Interviewer: The target is a DUF3108 domain-containing protein: MLKTIAIILSGFSLILAQQEEQHVWKVVNADNGTKFWYDASSVDTMKADRFNIWILETYQPPKQYEGIDGDVFRAKTLYTINLTTVKYGILKVRYYDLSNKEIFSFDYDKPMPPESIRFPYPITDDSILFYLIKELFGPKGEKLPKIN

The starting antibody Fv, numbered sequentially along each chain, is: VH: EVQLQESGPSLVKPSQTLSLTCSVTGDSVSSDRWSWIRKFPGNKLEYMGYIRSDGTLYYHPSLKSRISITRDTSKNQYYLQLNSVTTEDTATYYCARGVGDYWGQGTSVTVSS VL: DIVLTQSPATLSVTPGDSVSLSCRASQSVEFFLHWYQQKSHESPRLLIKYINKRESGIPSRFSGSGSGTDFTLSINSVETEDFGMYFCQQVFEAPITFGGGTKLEIK

Modelled complex:
Amino acid sequence: MLKTIAIILSGFSLILAQQEEQHVWKVVNADNGTKFWYDASSVDTMKADRFNIWILETYQPPKQYEGIDGDVFRAKTLYTINLTTVKYGILKVRYYDLSNKEIFSFDYDKPMPPESIRFPYPITDDSILFYLIKELFGPKGEKLPKIN
Amino acid sequence: EVQLQESGPSLVKPSQTLSLTCSVTGDSVSSDRWSWIRKFPGNKLEYMGYIRSDGTLYYHPSLKSRISITRDTSKNQYYLQLNSVTTEDTATYYCARGVGDYWGQGTSVTVSS
Amino acid sequence: DIVLTQSPATLSVTPGDSVSLSCRASQSVEFFLHWYQQKSHESPRLLIKYINKRESGIPSRFSGSGSGTDFTLSINSVETEDFGMYFCQQVFEAPITFGGGTKLEIK
């Protein structure tokens, strides 16, 4: 019974979580058919209007980028969110192939951008972050910031 | 450490085939993607195509009917062949690793009668 | 095809000036944007990849910023060896495209 974790460590997403990052994935099935996961453990440390959160996405068909060798089947992104301004930024990106091998890794927070440029992107009503906010603050989110 | 060097003719007549060689040192032509990029008079850069480590090819759609990229792993070289050239193909031709992290010195090719 | 529009076409400065070069994409390229320098009679050199990561050996006076469709290359205190052409490149989708370039020249 001992070391069941060691057996699971070979080749799975759990191995990545055990070696570098641990996540507690919670699924979101958005009204438009979009499906993604957020890291529920990230939610416990957020302030009311400022937080960072890991989002996991899967792609079928896989995404192909000219700047990356290999097909991207899974992506996790660490977003930084400012609900007061309704804007976000990206702090970390991790892309994975079909075998769940990490094929791309990039850190924008080394060093952390100054506050004035940390949230360059608006949260629009067609983005996964809009649906994330609805999930986290949804029925009680009648007081969400206006999203233009 | 990684070095690329283009070689081939500097003058080609219209309707002929342009053939260029890229010699690579410090890396293997079988271990990344290897590209041809050209710079027209007026500083316009065009990414012509590449050969990947597994041998798969990409060609710019405007060139697809007349371009060929090949390699010889035993010589650690890869090649550009551009058929049916016109004066519009006059440019400096570069070989490059990947999308452009290492470039050759470039070779000037004029297409003229 | 994704069009990258660089401005200004020419930027005349004195050594010691700080400058910003603009690159705008016709659609989002996310973070898949690189910057190149090409000095007279030289090949292009990769300066910055993925918006803001300087390549090894690139002086710290070069920095990149921006996102999505609007990108900036900044040079703090231009040195005489910095004069030349600067190109942005998108590597988001095929065909890979370059901007038309900005010429940085001595005033």

All structures and binding effects here are computed predictions, not measurements.

Does the candidate with heavy-chain H:R33→H and light-chain L:F31→M retain less affinity than our initial template, the starting design?

Designer: Yes, it is predicted to retain far less. In CDR-H1, H:R33 forms salt bridges with target E66 and D69 and hydrogen-bonds to the E66 backbone. In CDR-L1, L:F31 rests against target V93, Y95 and F104. The candidate cannot be placed reliably, so its new contacts are unknown. Shorter, mostly uncharged histidine probably cannot replace those salt bridges, though either edit could contribute.

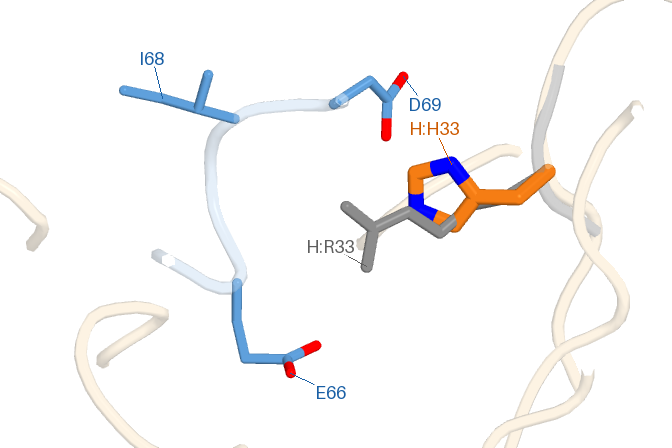
H:R33→H overlaid on the template's pose, with the old side chain gray, the new one orange and target E66, I68 and D69 blue. These views use one predicted model apiece and draw its polar contacts as dashes; the text goes by what most predictions agree on, which may be fewer bonds.

Interviewer: Is binding impaired by H:Y50→D, L:F31→N and L:I96→Y?

Designer: Yes, severely in the prediction, with no dependable pose. In the template, H:Y50 in CDR-H2 hydrogen-bonds to target E66, and L:I96 in CDR-L3 lies against it. Aspartate may repel that glutamate and tyrosine may crowd it, while asparagine offers less nonpolar surface than L:F31.

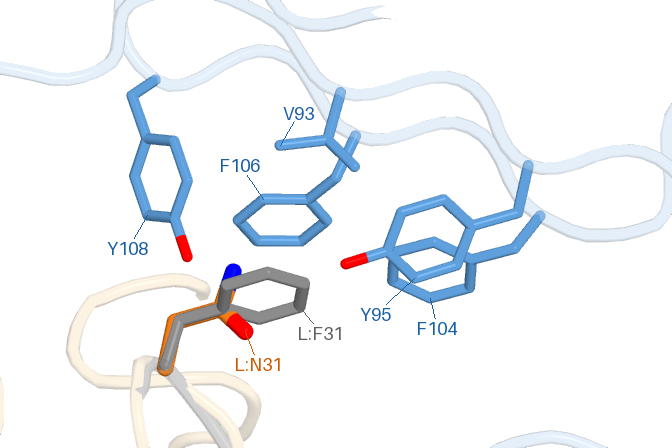
L:F31→N overlaid on the template's pose near target V93, Y95 and F104.

Interviewer: What is the expected outcome of H:Y50→E with L:F32→M?

Designer: Binding is likely much impaired, and the bound arrangement is uncertain. An acid again replaces a hydrogen-bond partner of target E66. CDR-L1 also loses the ring that meets target Y65 and I68, which flexible methionine may imitate poorly.

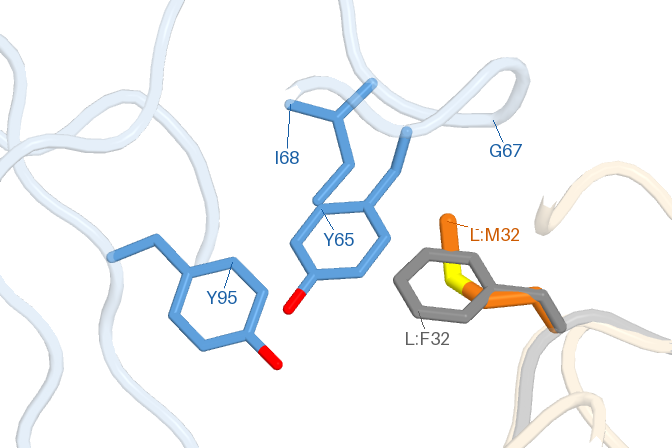
L:F32→M overlaid on the template's pose near target Y65 and I68.

Interviewer: Choose one label for H:D32→E, H:R33→Y and L:K53→T: beneficial, detrimental or neutral.

Designer: Detrimental, and predicted to be strongly so. H:D32 sits near the like charge of target D69, and glutamate keeps that charge while tyrosine removes the neighboring positive one. Threonine shortens the CDR-L2 side chain lying against target F106. Without a trustworthy pose, poorer charge pairing is only an inference.

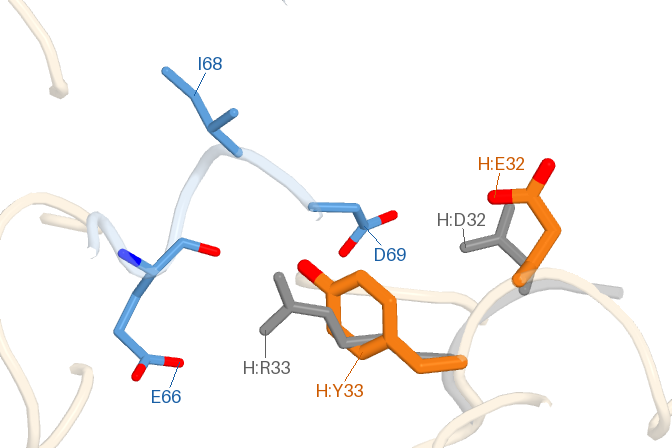
H:R33→Y and H:D32→E overlaid on the template's pose near target E66 and D69.

Interviewer: Does the candidate with L:E30→K, L:K53→F, L:V91→H and L:A94→H retain less affinity?

Designer: Yes, far less is expected, and its placement is unresolved. In CDR-L3, L:V91 makes backbone hydrogen bonds with target E66 and G67, and L:A94 touches E66. Histidines may be too bulky for that close approach. The other edits may matter too, since L:K53 meets target F106 and L:E30 grazes target Y65 and Y95.

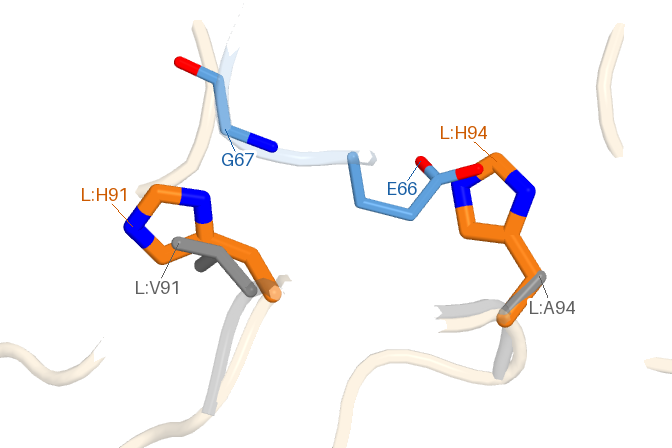
L:V91→H and L:A94→H overlaid on the template's pose near target E66 and G67.

Interviewer: Is binding impaired by L:E30→L, L:F31→I, L:N52→M and L:K53→V?

Designer: Yes, predicted binding is impaired. L:L30 settles against target Y65, while L:M52 and L:V53 keep the contacts with target Y108 and F106, respectively. L:I31 holds target F104 but trades V93 and Y95 for Y108. Isoleucine may cover this strand surface less well than a flat ring, though the edit is not isolated.

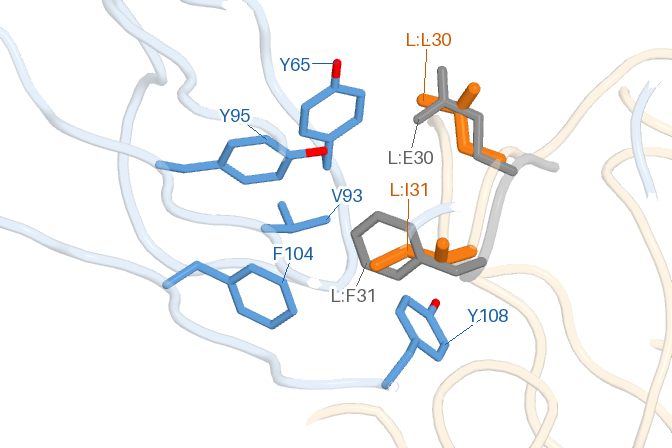
L:F31→I and L:E30→L with target Y65, V93, Y95, F104 and Y108.

Interviewer: Report the expected outcome of H:Y50→K, L:Y50→W and L:E93→D.

Designer: Likely comparable to the template, which stays. H:K50 replaces tyrosine's hydrogen bond to target E66 with a salt bridge and a bond to its backbone. However, H:R33 loses both salt bridges, touching target D69 and bonding to the G67 backbone, while H:S53 gains a hydrogen bond to D69. L:W50 keeps target F104 and F106 but exchanges a hydrogen bond to G67 for packing. L:D93, like its predecessor, only brushes target E66. Gains and losses plausibly cancel.

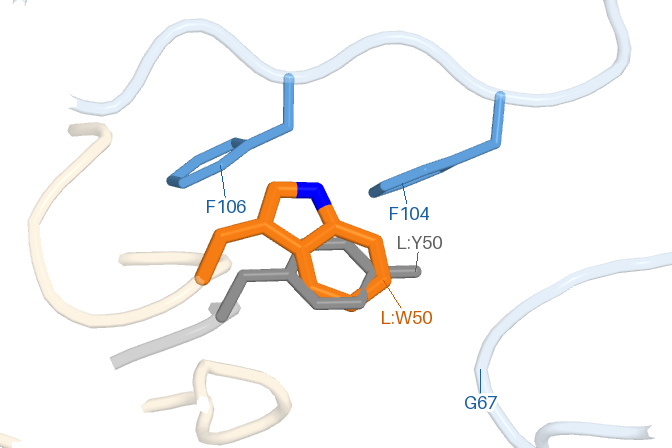
L:Y50→W with target G67, F104 and F106.

Interviewer: Is the combination H:S30→A, H:D54→T and L:F92→I beneficial, detrimental or neutral?

Designer: Beneficial in the prediction, so it becomes the template. In CDR-L3, L:I92 preserves the packing against target Y65 and the backbone bond with E66. Neither heavy-chain position has a steady contact before or after. The L:G68 backbone gains a hydrogen bond to target Y121, while L:V91 loses its packing against E66. Removing an acid might suit this acidic site, but the contacts do not clearly explain the gain.

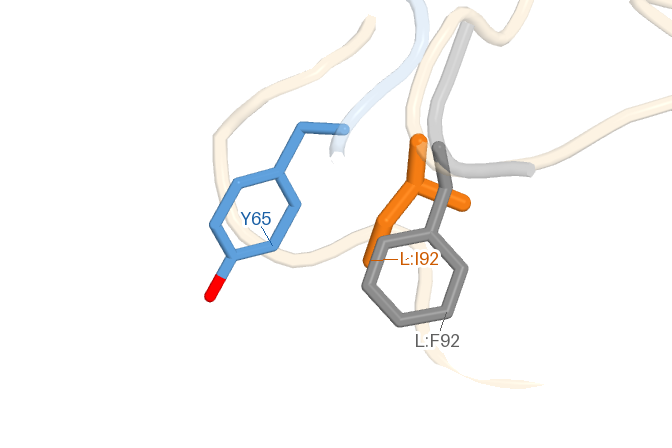
L:F92→I with target Y65.

Interviewer: Does the candidate with H:R33→S and L:F31→N retain less affinity than this new template?

Designer: Yes, far less is predicted, and no reliable pose emerges. Serine cannot reproduce the salt bridge from H:R33 to target E66. Polar asparagine probably also suits target V93 and Y108 less well than L:F31, which lies against them in this template.

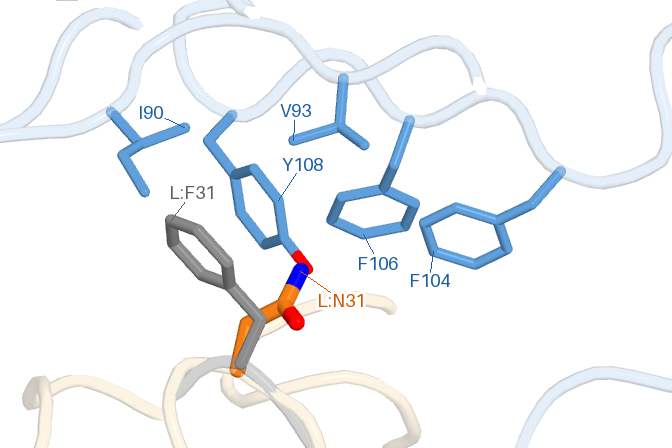
L:F31→N overlaid on the template's pose near target V93 and Y108.

Interviewer: Is binding impaired by H:R33→N and L:K53→N?

Designer: Yes, modelled binding is greatly impaired. The edits remove the charge paired with target E66 and shorten the side chain resting on target F106. The new contacts cannot be established, but another setback without H:R33 suggests that its reach and charge matter.

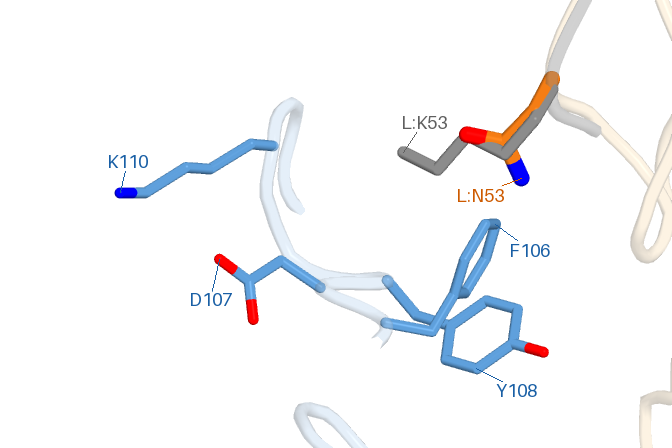
L:K53→N overlaid on the template's pose near target F106 and Y108.

Interviewer: What outcome is expected from H:R52→M, L:K49→T, L:A94→Y and L:I96→K?

Designer: Likely much weaker binding, with no settled pose. Methionine removes the CDR-H2 salt bridge to target D69. L:A94 and L:I96 both touch target E66, where tyrosine and lysine may fit poorly despite lysine's complementary charge. Framework residue L:K49 has no steady contact to lose.

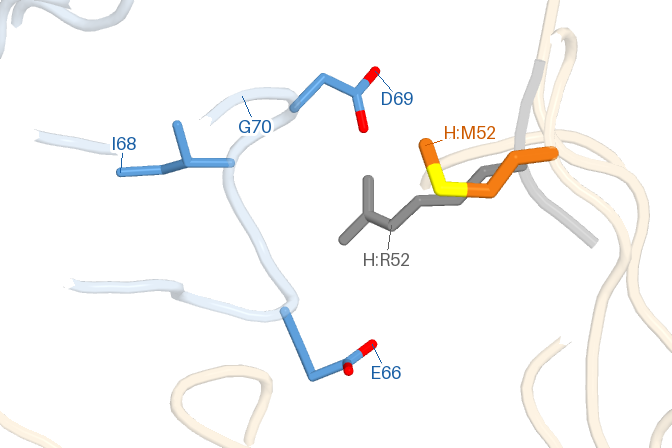
H:R52→M with target E66, I68, D69 and G70.

Interviewer: Choose a label for L:F31→Y, L:F32→Y and L:K53→H: beneficial, detrimental or neutral.

Designer: Detrimental, by a large predicted margin. L:F31 meets target V93 and Y108, L:F32 meets Y65, G67 and I68, and L:K53 meets F106. Tyrosine adds only a hydroxyl, but a buried hydroxyl needs room and a partner. These sites may lack either, although the uncertain pose and the histidine edit leave the cause open.

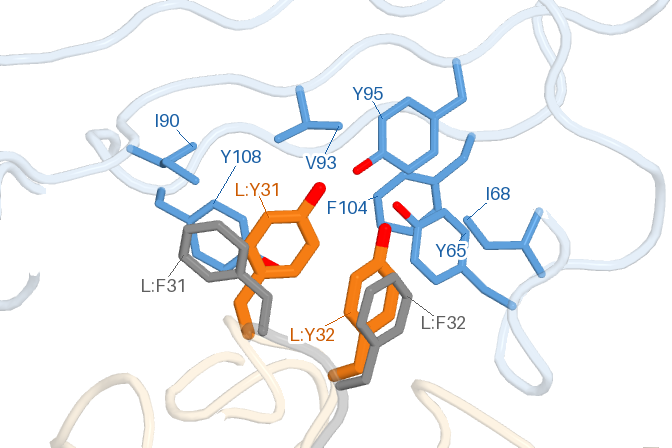
L:F31→Y and L:F32→Y overlaid on the template's pose near target Y65, I68, V93 and Y108.

Interviewer: Does the candidate with L:F31→A and L:I51→L retain less affinity?

Designer: No, it is predicted to hold more, and it becomes the template. L:A31 gives up target V93 but touches F106 and Y108, and its backbone hydrogen-bonds to Y108. In CDR-L2, L:L51 reaches target F106, whereas isoleucine has no steady contact. L:F32 gains target Y95 and F104, and L:E30 bonds to Y95, though L:S67 and L:G68 lose Y121. The pair may let the loops settle differently against the strands.

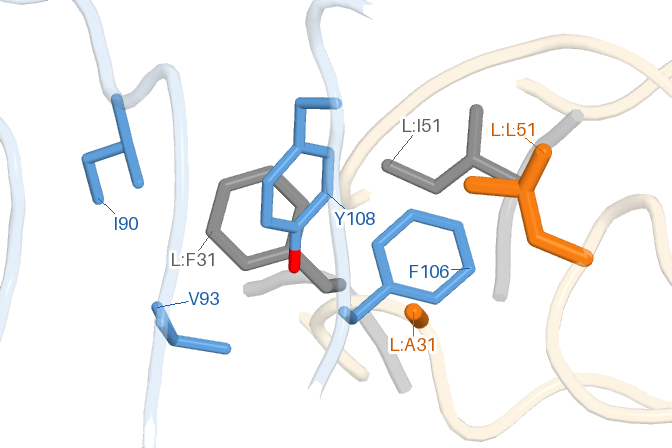
L:F31→A and L:I51→L with target V93, F106 and Y108.

Interviewer: Is binding impaired by L:E30→L, L:A31→F, L:Y50→N and L:N52→L?

Designer: Not at all; predicted binding is enhanced, and all four edits enter the template. L:L30 trades the hydrogen bond to target Y95 for packing against Y121. The restored L:F31 leaves target Y108 and spans V93, Y95, F104 and F106, while L:L52 keeps F106 and adds Y108. L:N50 retains target F104 but loses the bond to G67.

Elsewhere, H:R33 regains its salt bridge to target D69, and framework L:G66 and L:S67 hydrogen-bond to target Y108 and I117, respectively. L:F32 loses target G67 and Y95, and L:K53 loses F106. Better nonpolar coverage may outweigh the losses, but no single edit can take the credit.

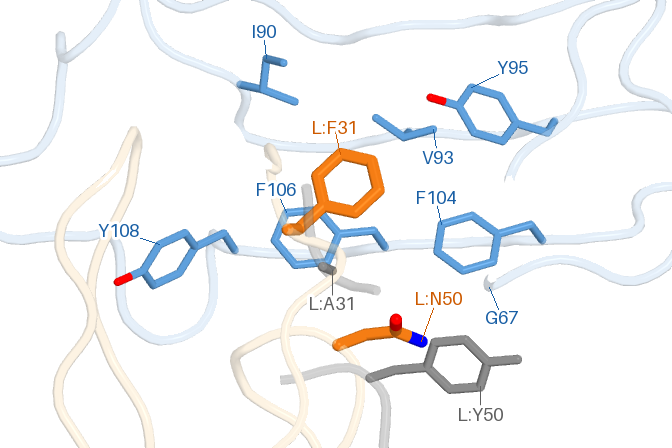
L:A31→F and L:Y50→N with target G67, V93, Y95, F104 and F106.

Interviewer: Report the expected outcome of L:F32→Y and L:E93→H.

Designer: Likely far worse than the template, with no reliable placement. L:F32 nestles among target Y65, I68 and F104, whereas L:E93 only skims E66. That points tentatively to the added hydroxyl, consistent with the earlier tyrosine at this position.

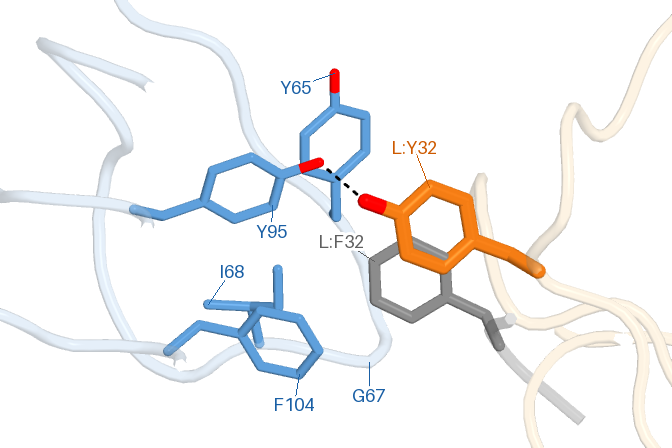
L:F32→Y with target Y65, I68 and F104.

Interviewer: Is L:F31→G with L:L52→I beneficial, detrimental or neutral?

Designer: Detrimental, heavily so in the prediction. L:I52 keeps target F106 and Y108, but L:G31 surrenders the ring's packing and merely grazes Y108. L:L30 and L:L51 also lose their packing, although L:N50 and L:K53 pick up target F106. Since alanine appears at L:31 in an earlier improvement, small size alone is an incomplete explanation. Glycine's flexibility or the different neighbors may matter.

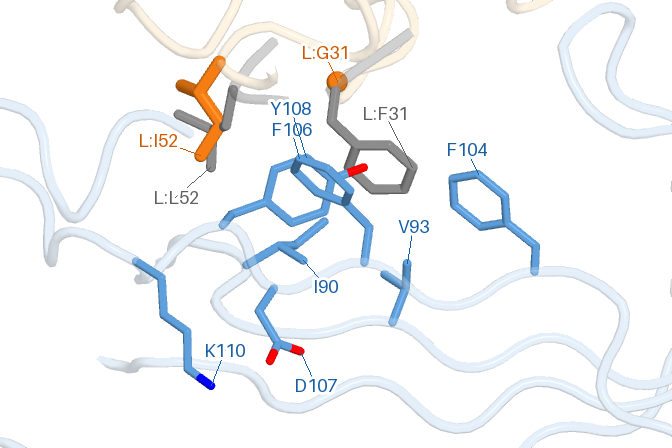
L:L52→I and L:F31→G with target V93, F104, F106 and Y108.

Interviewer: Does the candidate with H:D32→H, L:L30→I, L:N50→Y and L:L51→M retain less affinity?

Designer: Yes, computed affinity is far lower. L:Y50 regains target F106 and the bond to G67, but L:M51 loses F106 and keeps only Y108. L:I30 exchanges packing against target Y121 for a backbone hydrogen bond, and H:32 still has no steady contact. L:F31 loses target F106, L:F32 loses F104, and L:S67 loses its bond to I117. The larger tyrosine may disturb its present neighbors, though the other edits could be responsible.

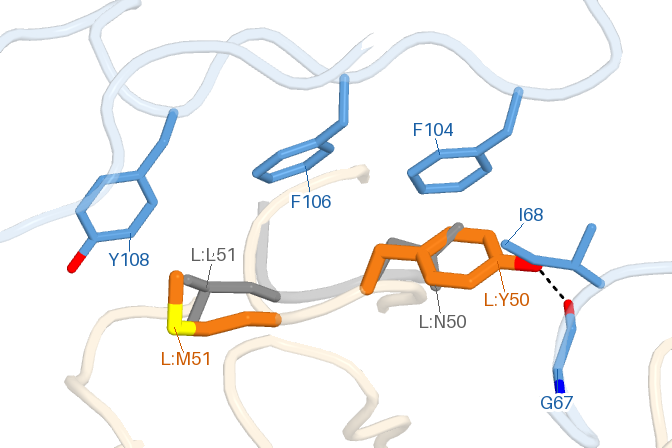
L:N50→Y and L:L51→M with target G67, F104, F106 and Y108.

Interviewer: Which design is best overall?

Designer: The current template, predicted to bind far better than the start. It carries H:S30→A, H:D54→T, L:E30→L, L:Y50→N, L:I51→L, L:N52→L and L:F92→I, with L:F31 restored.

Its sequence is: VH: EVQLQESGPSLVKPSQTLSLTCSVTGDSVASDRWSWIRKFPGNKLEYMGYIRSTGTLYYHPSLKSRISITRDTSKNQYYLQLNSVTTEDTATYYCARGVGDYWGQGTSVTVSS VL: DIVLTQSPATLSVTPGDSVSLSCRASQSVLFFLHWYQQKSHESPRLLIKNLLKRESGIPSRFSGSGSGTDFTLSINSVETEDFGMYFCQQVIEAPITFGGGTKLEIK

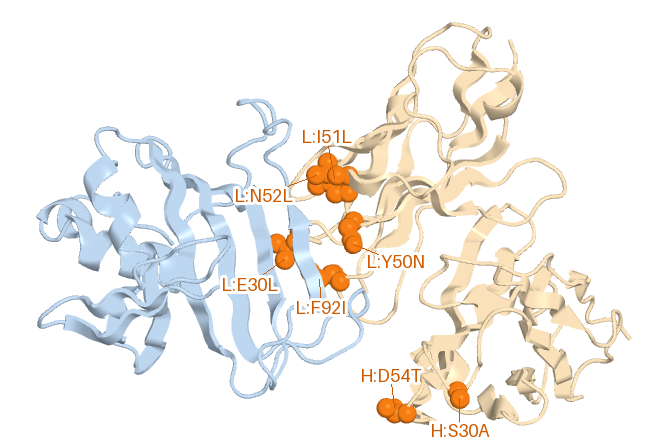
The final complex, with the target pale blue, the binder pale orange and side chains that differ from the start as orange spheres.

Interviewer: What does this target want from a binder?

Designer: At the loop bearing target E66 and D69, the predictions favor long, positive side chains at H:R33 and H:R52 and a hydrogen-bond donor at H:50. They also favor aliphatic residues at L:V91, L:I92, L:A94 and L:I96, the first two pairing with the loop's backbone.

Across target Y65, V93, Y95, F104, F106, Y108 and Y121, they favor nonpolar coverage: phenylalanines at L:31 and L:32, with leucines at L:30, L:51 and L:52 beside a compact L:N50. These positions seem interdependent, since alanine also serves at L:31 in another setting.

Because the edits come in groups, each preference is an inference. Still, the predictions argue against replacing H:R33, placing acids at H:50, crowding target E66, or putting tyrosine at L:32 or glycine at L:31.